Fitting a nanobody to a charged helix

A helix with closely spaced acids and bases is an awkward surface to bind. A partner must cover its few nonpolar patches while compensating any charge it takes out of water. Here the helix lies near the N-terminus of a coiled coil domain-containing protein from Candidatus Accumulibacter, and the binder is a nanobody. Every structure and every verdict on binding below is a computed prediction, not a measurement.

Target sequence: MSLKETKDAYIGKLKLQLDEWSADLDAIEAKARQADVEFKEKYQAKAEELRYQKTLAQGRINALQEAADDAWEELRNGSESIWGTVRQTFADAKAKFANK

Starting nanobody: QVQLVETGGGLVQAGGSLRLSCAASGRTSSIIAMAWFRQAPGTEREFVALISRYEITIYADSVKGRFVISRDNDKNMAYLQMNSLKSEDTAIYYCGAMVRVDDVSYDDEDAYDYWGQGTQVTVSS

Modelled complex:
């Protein structure tokens, strides 16, 4: 039943992923506020990078939502490299900075 | 471990309203989204609605415009306001918690690792 992916289901999955990344960004921003001066610039730079990446991901979701039903799969395929880059950037930051 | 407890089920006449509550406890900071599913006799568990940590909401087509999901993050509660109830809404309603996003779709029960015991909603004609 739920094995077939529709446009709405795919977009819902992307929105949930963006929500999780938003929580990761909030955690890193909190660490930036609490960090000693030696590390504060590092956390701030990472937060700025992640904020930009989140904006790119949101833009891809917006474009998919606006796409015609018969064109969305082509737009999805053209967006996969951008989405992969955002995912990797958040995964790397979470591993390095947003622990403990 | 996350524990979920549903409340608010009951008997209601068609056209009426009912509000379900789901209380989460334990490692609630791991919860990405809370969802309601329902199961009528002889059927599979069916997705109803979801609300994420930052209040992204998603509804099944069958309940759009009639049901409203909300949450109180301070109390770790999710609520399902069910309006304009119909006999086909009769089911056991389950609260589920998603703690990771993977390739399993949010409308598949396998996307949720934790479940409540369910609360019965019966809509009489």
């Amino acid at each position: 039943m739920s094995l077939k992916e529709t446009k709405d289901a795919y977009i819902g999955k992307l929105k949930l992923q963006l929500d999780e990344w938003s929580a990761d960004l909030d955690a890193i921003e909190a660490k930036a506020r609490q960090a000693d001066v030696e590390f504060k610039e590092k956390y701030q730079a990472k937060a700025e990078e992640l904020r930009y990446q989140k904006t790119l991901a949101q833009g891809r979701i917006n474009a998919l939502q606006e796409a015609a039903d018969d064109a969305w799969e082509e737009l999805r395929n053209g967006s996969e490299s951008i989405w992969g880059t955002v995912r990797q950037t958040f995964a790397d930051a979470k591993a390095k900075f947003a622990n403990k | 471990q996350v524990q979920l407890v549903e409340t608010g089920g009951g008997l209601v006449q068609a056209g009426g309203s009912l509000r379900l509550s789901c209380a989460a406890s334990g490692r609630t900071s791991s919860i990405i989204a809370m969802a309601w599913f329902r199961q009528a006799p002889g059927t599979e568990r069916e997705f109803v609605a979801l609300i994420s940590r930052y209040e992204i909401t998603i509804y099944a087509d069958s309940v759009k415009g009639r049901f409203v999901i909300s949450r109180d993050n301070d109390k770790n509660m999710a609520y399902l306001q069910m309006n304009s109830l119909k006999s086909e809404d009769t089911a056991i309603y389950y609260c589920g918690a998603m703690v990771r996003v993977d390739d399993v779709s949010y409308d598949d029960e396998d996307a949720y690792d934790y479940w409540g015991q369910g609360t019965q909603v019966t809509v009489s004609s």

Residues are numbered sequentially along each chain, not by an antibody scheme. The target presents a nonpolar strip of Ala9, Gly12 and Leu16, flanked by basic Lys13 and Lys15, with acidic Asp19, Glu20 and Asp26 further along. The nanobody meets it mainly through its CDR2 and CDR3 loops. All mutations are in the nanobody, and each mutant is built on and compared with the running best, initially the starting design.

The mutant p.Ser52Thr/p.Arg53Leu/p.Ile56Leu/p.Asp103Thr is disfavored by the calculation and is dropped. In CDR2, Ser52 hydrogen-bonds to target Asp19, while Arg53 and Ile56 rest against target Ala23 and Lys15. Threonine keeps a hydroxyl but adds bulk, and leucine branches differently from isoleucine. The mutant cannot be placed reliably, so its new contacts are unknown.

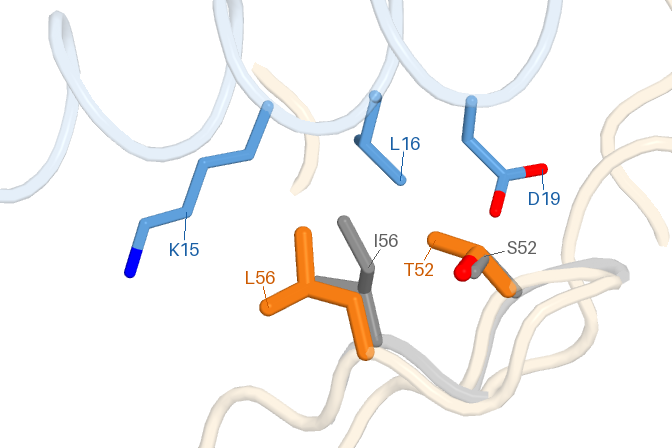
Mutations p.Ile56Leu/p.Ser52Thr, laid onto the earlier pose near target Lys15, Leu16 and Asp19, with old side chains gray, new ones orange and target residues blue. Each close-up shows one of several predicted models, with close polar atoms joined by dashes; some don't hold up in repeat predictions, and the text doesn't count them.

With p.Tyr54Glu/p.Asp103Asn/p.Tyr106His, the nanobody is expected to be a weaker binder. Tyr54 in CDR2 covers target Asp19, Ser22 and Ala23 and hydrogen-bonds to Asp26, while Tyr106 in CDR3 spans the nonpolar strip. No dependable pose emerges, though glutamate among the target's acids is a plausible liability.

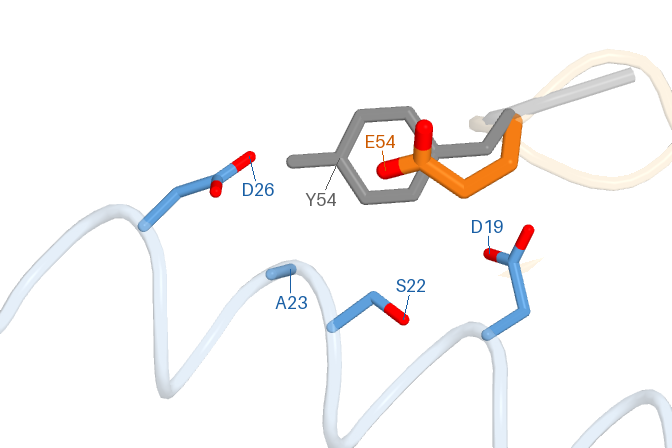
Mutation p.Tyr54Glu, laid onto the earlier pose near target Asp19, Ser22, Ala23 and Asp26.

The single mutation p.Ser105Gly is less likely to bind, by the model. Ser105 in CDR3 only grazes target Lys13, so the contacts do not explain why the pose becomes uncertain. Glycine may loosen the loop.

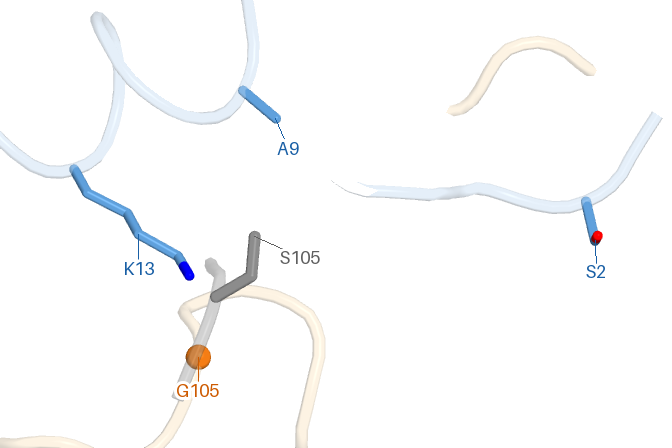
Mutation p.Ser105Gly near target Ser2, Ala9 and Lys13.

The calculation disfavors p.Arg53Asn/p.Asp102Asn/p.Asp103Glu/p.Tyr106Trp and finds no convincing complex. The two CDR3 aspartates have little or no contact to lose, whereas Tyr106 lies against target Ala9, Gly12, Lys13 and Leu16. Tryptophan may be too large there, but its effect is not isolated.

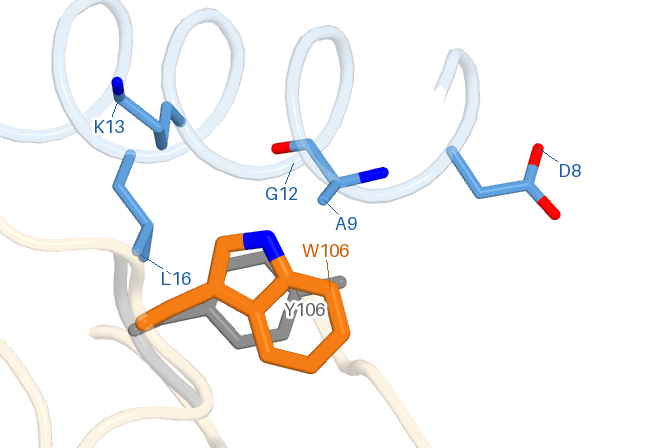
Mutation p.Tyr106Trp, laid onto the earlier pose near target Asp8, Ala9, Gly12, Lys13 and Leu16.

For p.Tyr54Lys/p.Ser105Phe/p.Tyr106Phe/p.Asp107Ser, the expectation is weaker binding, with no settled pose. Lysine could complement the target's acids, but it gives up the flat ring of Tyr54. Meanwhile CDR3 gains a bulky side chain and loses the Tyr106 hydroxyl, so the cause stays open.

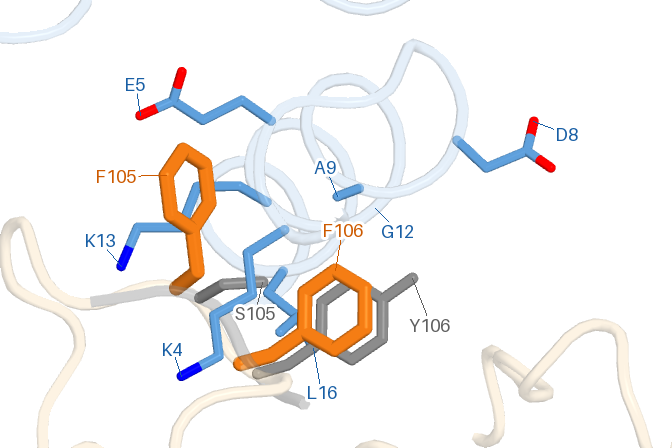
Mutations p.Tyr106Phe/p.Ser105Phe near target Glu5, Ala9, Gly12, Lys13 and Leu16.

The model rates p.Ile56Thr/p.Ile58His/p.Asp102Pro as less likely to bind. The two CDR2 isoleucines lean on target Lys15 and Gly12, and both become more polar. Lost nonpolar contact may matter, but the mutant's placement is too uncertain to tell.

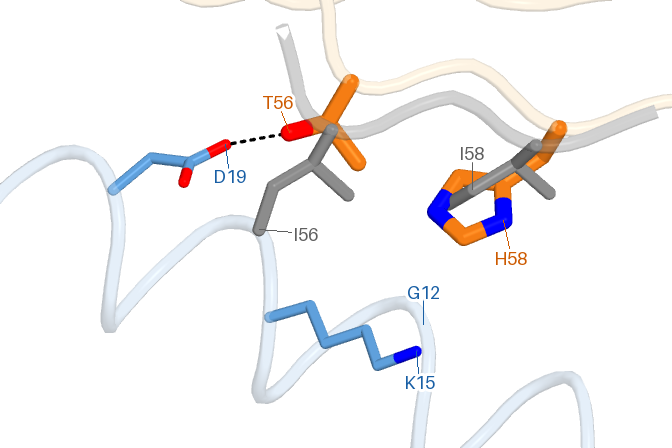
Mutations p.Ile56Thr/p.Ile58His near target Gly12, Lys15 and Asp19.

The combination p.Tyr54Asn/p.Tyr106Asp/p.Asp108His is disfavored by the calculation. Asp108 has no lasting contact, but both interface tyrosines give way to short polar side chains, which probably cover the helix poorly. No trustworthy pose results.

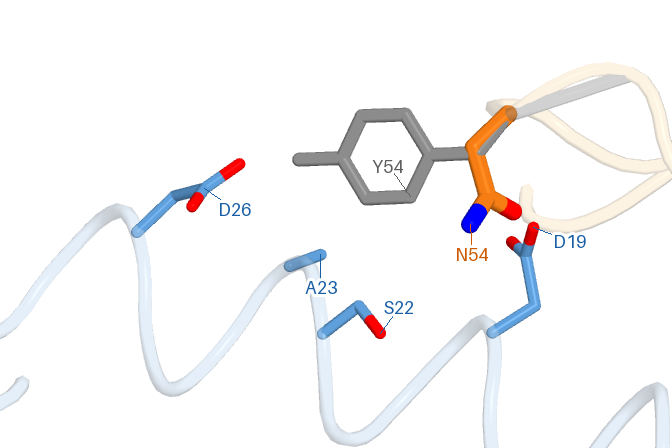
Mutation p.Tyr54Asn, laid onto the earlier pose near target Asp19, Ser22, Ala23 and Asp26.

The mutant p.Tyr54Phe/p.Val101Thr/p.Glu109Ser/p.Asp113Lys is expected to be a weaker binder, and its position is unresolved. Phenylalanine lacks the hydroxyl for a hydrogen bond to target Asp26, and threonine adds polarity where CDR3's Val101 meets target Gln17. The other two positions make no stable contact. The starting design remains the running best.

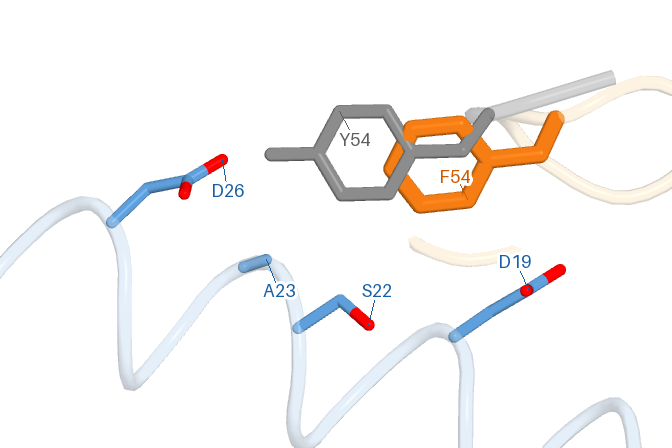
Mutation p.Tyr54Phe near target Asp19, Ser22, Ala23 and Asp26.

The single mutation p.Ile56Arg is strongly favored by the calculation and becomes the running best. Arginine keeps isoleucine's contact with target Lys15 and adds a salt bridge to Asp19, which apparently outweighs having two positive charges close together. Nearby, the nanobody's Tyr54 trades its backbone hydrogen bond with Asp19 for a bond to the backbone of Ala23, and Val101 gains contact with target Glu20.

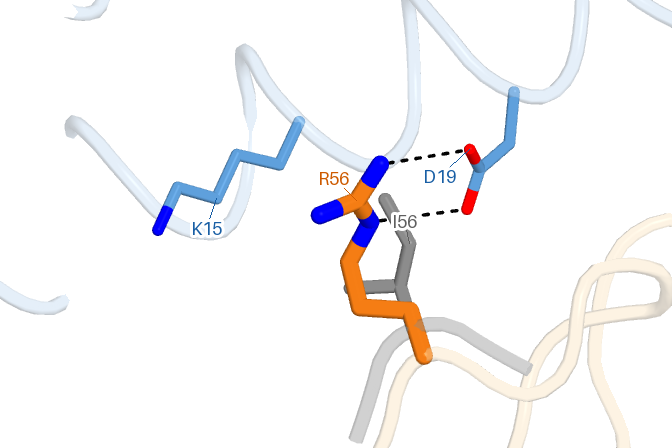
Mutation p.Ile56Arg near target Lys15 and Asp19.

With p.Ile32His/p.Ser52Val/p.Arg56Glu/p.Val101His, the nanobody is far less likely to bind, by the model, and has no credible pose. Glutamate would face target Asp19 with a like charge, and valine cannot keep Ser52's hydrogen bond to it. Histidines also replace the nonpolar side chains beside target Glu20, so several causes are possible.

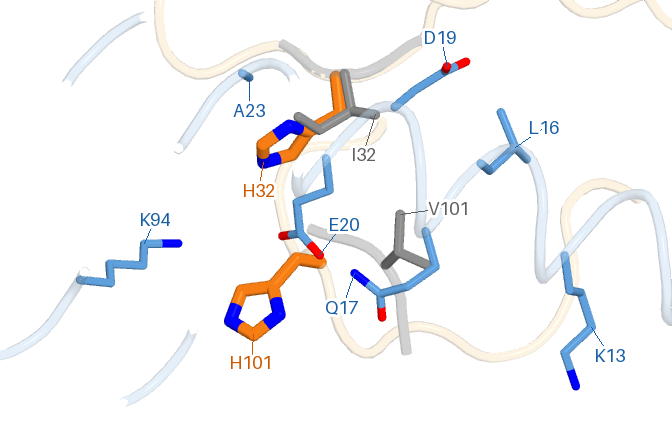
Mutations p.Val101His/p.Ile32His, laid onto the earlier pose near target Lys13, Leu16, Gln17, Asp19 and Glu20.

The calculation is essentially indifferent to p.Tyr54His, which is not kept. Histidine still touches target Asp19 and hydrogen-bonds to Glu20, but gives up tyrosine's contacts with Ser22, Ala23 and Asp26. The nanobody's Arg53 leaves Ala23 for a salt bridge with Glu20, while Ser52 loses its bond to Asp19 and Val101 its contact with Glu20. Gains and losses seem to cancel.

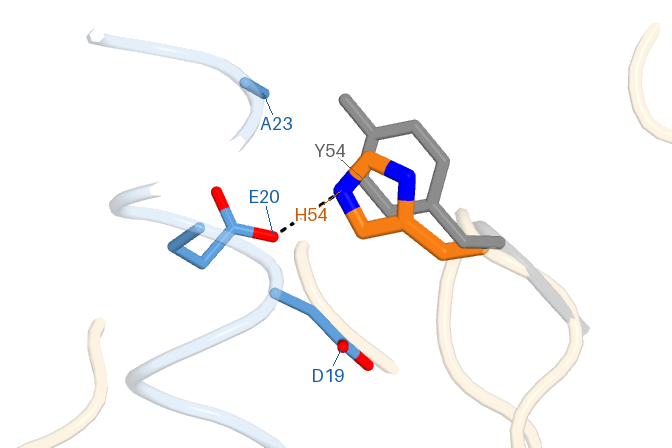
Mutation p.Tyr54His near target Asp19, Glu20 and Ala23, with the old binder laid onto the new pose.

The mutant p.Arg56Thr/p.Ile58Tyr/p.Ser105Gly is expected to be a weaker binder. In a shifted pose, Tyr58 reaches target Leu16 as well as Gly12, Gly105 brushes the helix, and Arg53 pairs with target Glu20. Thr56, however, only skims Asp19, and the Ser52 hydrogen bond is gone. Losing the Arg56 salt bridge is a likely cost.

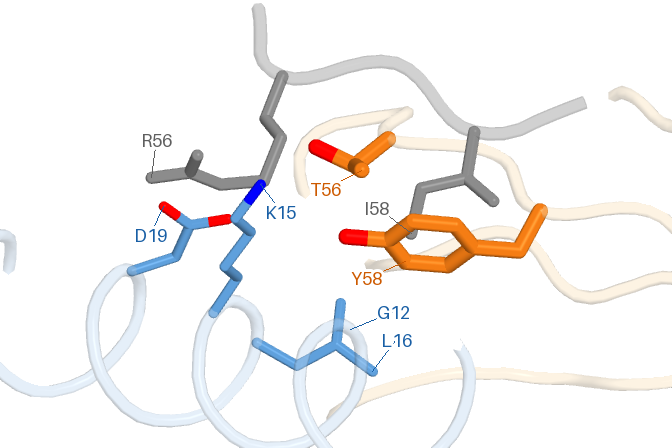
Mutations p.Ile58Tyr/p.Arg56Thr near target Gly12, Lys15, Leu16 and Asp19.

On its own, p.Thr57Ile is heavily disfavored by the calculation. Neither side chain at this CDR2 position stays in touch with the target, so the contacts offer no explanation.

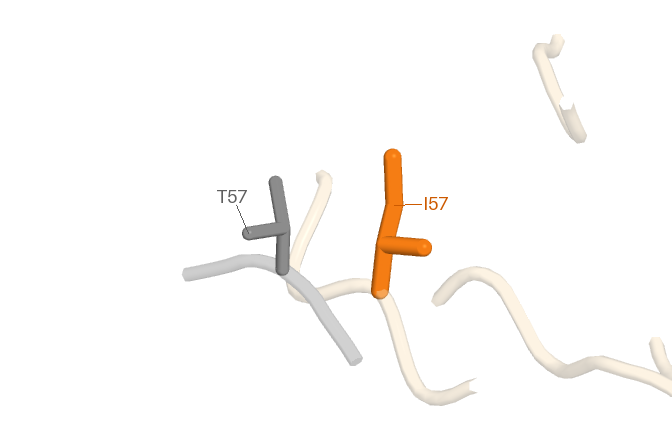
Mutation p.Thr57Ile, with no target residue close enough to be drawn.

Much weaker binding is expected of p.Arg56Lys/p.Ile58Ser/p.Tyr106Phe, which the model cannot position with confidence. Lysine keeps the charge but lacks arginine's broad hydrogen-bonding head for target Asp19. Serine offers less surface to target Gly12, and phenylalanine removes a hydroxyl near the nonpolar strip. Any of these could contribute.

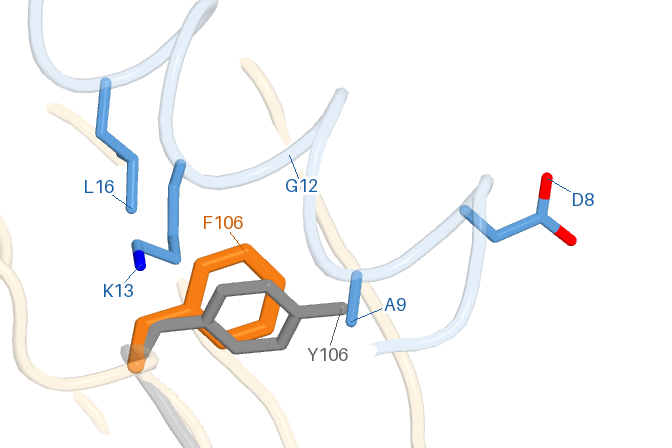
Mutation p.Tyr106Phe, laid onto the earlier pose near target Asp8, Ala9, Gly12, Lys13 and Leu16.

By the model, p.Ile32Asp is far less likely to bind. Ile32 in CDR1 sits against target Glu20, so aspartate would swap a nonpolar contact for charge repulsion. That may be why no reliable complex appears.

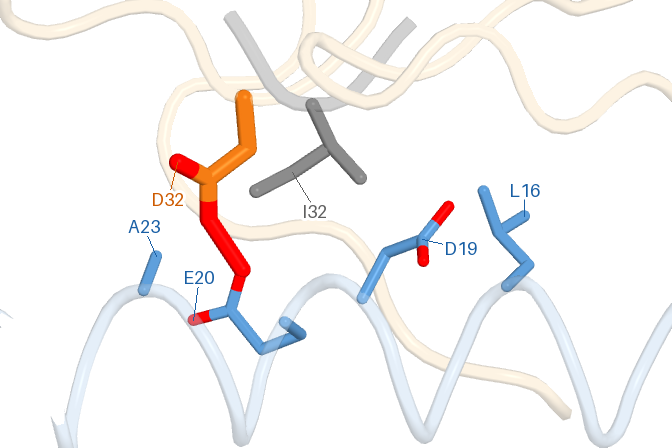
Mutation p.Ile32Asp near target Leu16, Asp19, Glu20 and Ala23.

The calculation strongly disfavors p.Tyr54Leu and leaves its pose in doubt. Leucine cannot reproduce tyrosine's hydrogen bonds around target Ser22, Ala23 and Asp26. Since histidine is tolerated, the position seems to suit a flat ring that can hydrogen-bond.

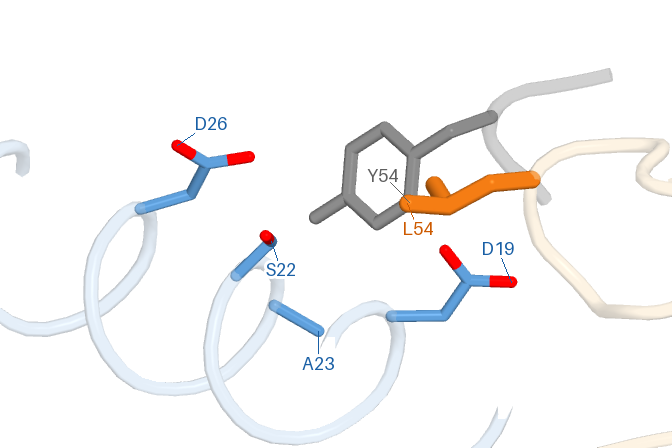
Mutation p.Tyr54Leu near target Asp19, Ser22, Ala23 and Asp26.

The mutant p.Ile32Met/p.Tyr54Leu/p.Val101Tyr/p.Ser105Asp is expected to be a much weaker binder and lacks a dependable pose. Tyrosine may crowd the spot where Val101 meets target Leu16, Gln17 and Glu20. However, Leu54 alone is already costly, so little can be concluded about its companions.

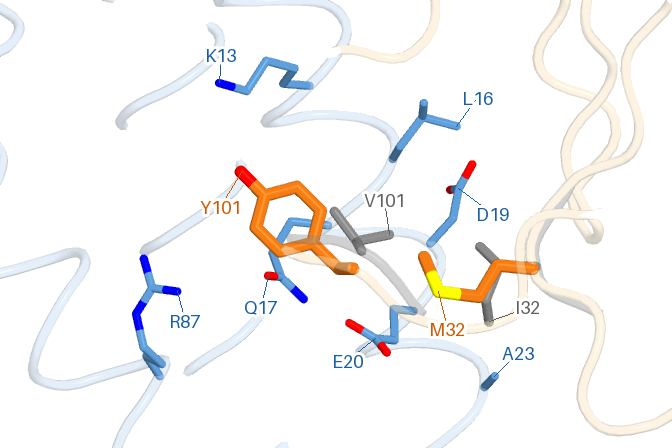
Mutations p.Val101Tyr/p.Ile32Met, laid onto the earlier pose near target Lys13, Leu16, Gln17, Asp19 and Glu20.

The combination p.Thr57Ile/p.Ile58Tyr/p.Val104Gly is favored by the calculation, and all three mutations join Arg56 in the running best. Tyr58 extends isoleucine's contact with target Gly12 to Leu16 and hydrogen-bonds to the Gly12 backbone, which the lack of a side chain leaves accessible. Gly104 in CDR3 comes into light contact with target Tyr10 and Lys13, while Ile57 still stays clear.

The pose shifts, so that the nanobody's Arg53 pairs with target Glu20, Tyr54 moves from Ser22 toward Glu20, and Arg56 reaches Leu16. The Ser52 bond to Asp19 is lost. No mutation can take sole credit: Ile57 is disfavored alone, and Tyr58 also appears in a disfavored mutant lacking Arg56.

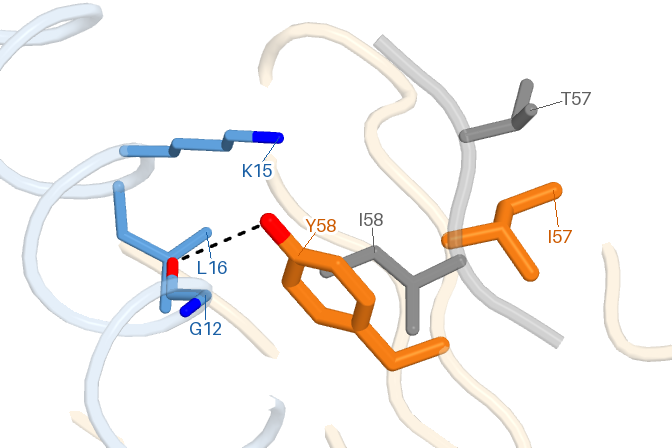
Mutations p.Ile58Tyr/p.Thr57Ile near target Gly12, Lys15 and Leu16.

With p.Glu55Gly/p.Asp102Pro/p.Ser105Gly/p.Asp107Asn, the nanobody is more likely to bind, by the model, and all four mutations are kept. In the preceding pose, Asp102 forms a salt bridge with target Lys13. Proline gives that up but keeps the backbone hydrogen bond and lies against the lysine. Gly104 gains its own backbone bond to Lys13, while Tyr106 loses contact with it.

Gly105 touches target Ala9 more lightly than serine does, Asn107 retains contact with target Met1 and Ala9, and position 55 in CDR2 stays off the target. Proline and glycine may together shape CDR3 around Lys13. Because Gly105 is disfavored in the starting design, context evidently matters.

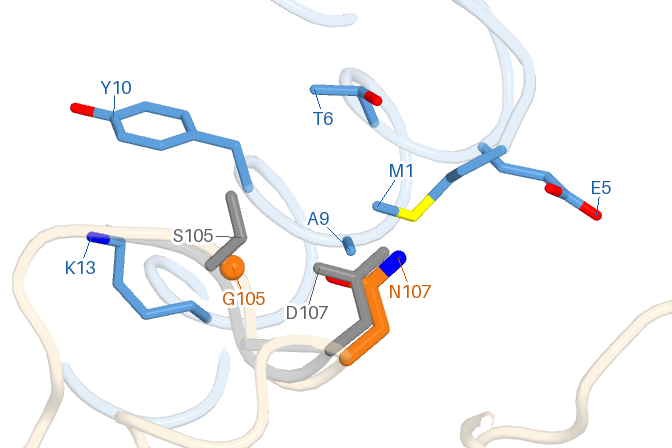
Mutations p.Asp107Asn/p.Ser105Gly near target Met1, Glu5, Ala9, Tyr10 and Lys13.

This mutant is the best overall. It is predicted to bind far more strongly than the starting design, and its interface is modeled with confidence.

Final nanobody: QVQLVETGGGLVQAGGSLRLSCAASGRTSSIIAMAWFRQAPGTEREFVALISRYGRIYYADSVKGRFVISRDNDKNMAYLQMNSLKSEDTAIYYCGAMVRVPDGGYNDEDAYDYWGQGTQVTVSS

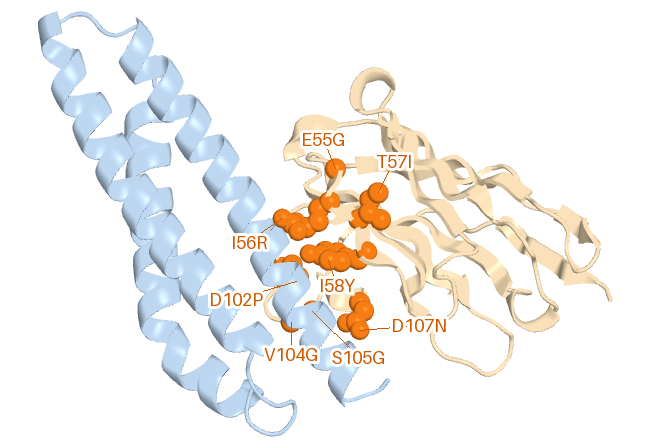
The final complex, with the target pale blue, the binder pale orange and side chains that differ from the start as orange spheres.

The predictions favor a binder that pairs the target's acids with arginines. The clearest evidence is for the nanobody's Arg56, which bridges to target Asp19 while lying along Lys15 and Leu16. Arg53 pairs with target Glu20 in the final model. Beside these acids, position 54 seems to need a hydrogen-bonding ring, tyrosine or histidine, and position 32 is best left as isoleucine.

The nonpolar strip is covered by aromatic and aliphatic side chains, with the nanobody's Tyr58 and Tyr106 over target Gly12, and Leu50, Tyr58 and Met98 on Leu16. Target Lys13 is held by backbone hydrogen bonds from nanobody residues 102 to 104, with Val101 and Pro102 alongside, so it need not have an acidic partner.

The predictions argue against an acid at position 32 and leucine at 54. Every mutant that replaces Arg56 or Tyr106 is also disfavored, though always with other mutations present. Ile57 and Gly105 are favored only in combination and are best not borrowed singly.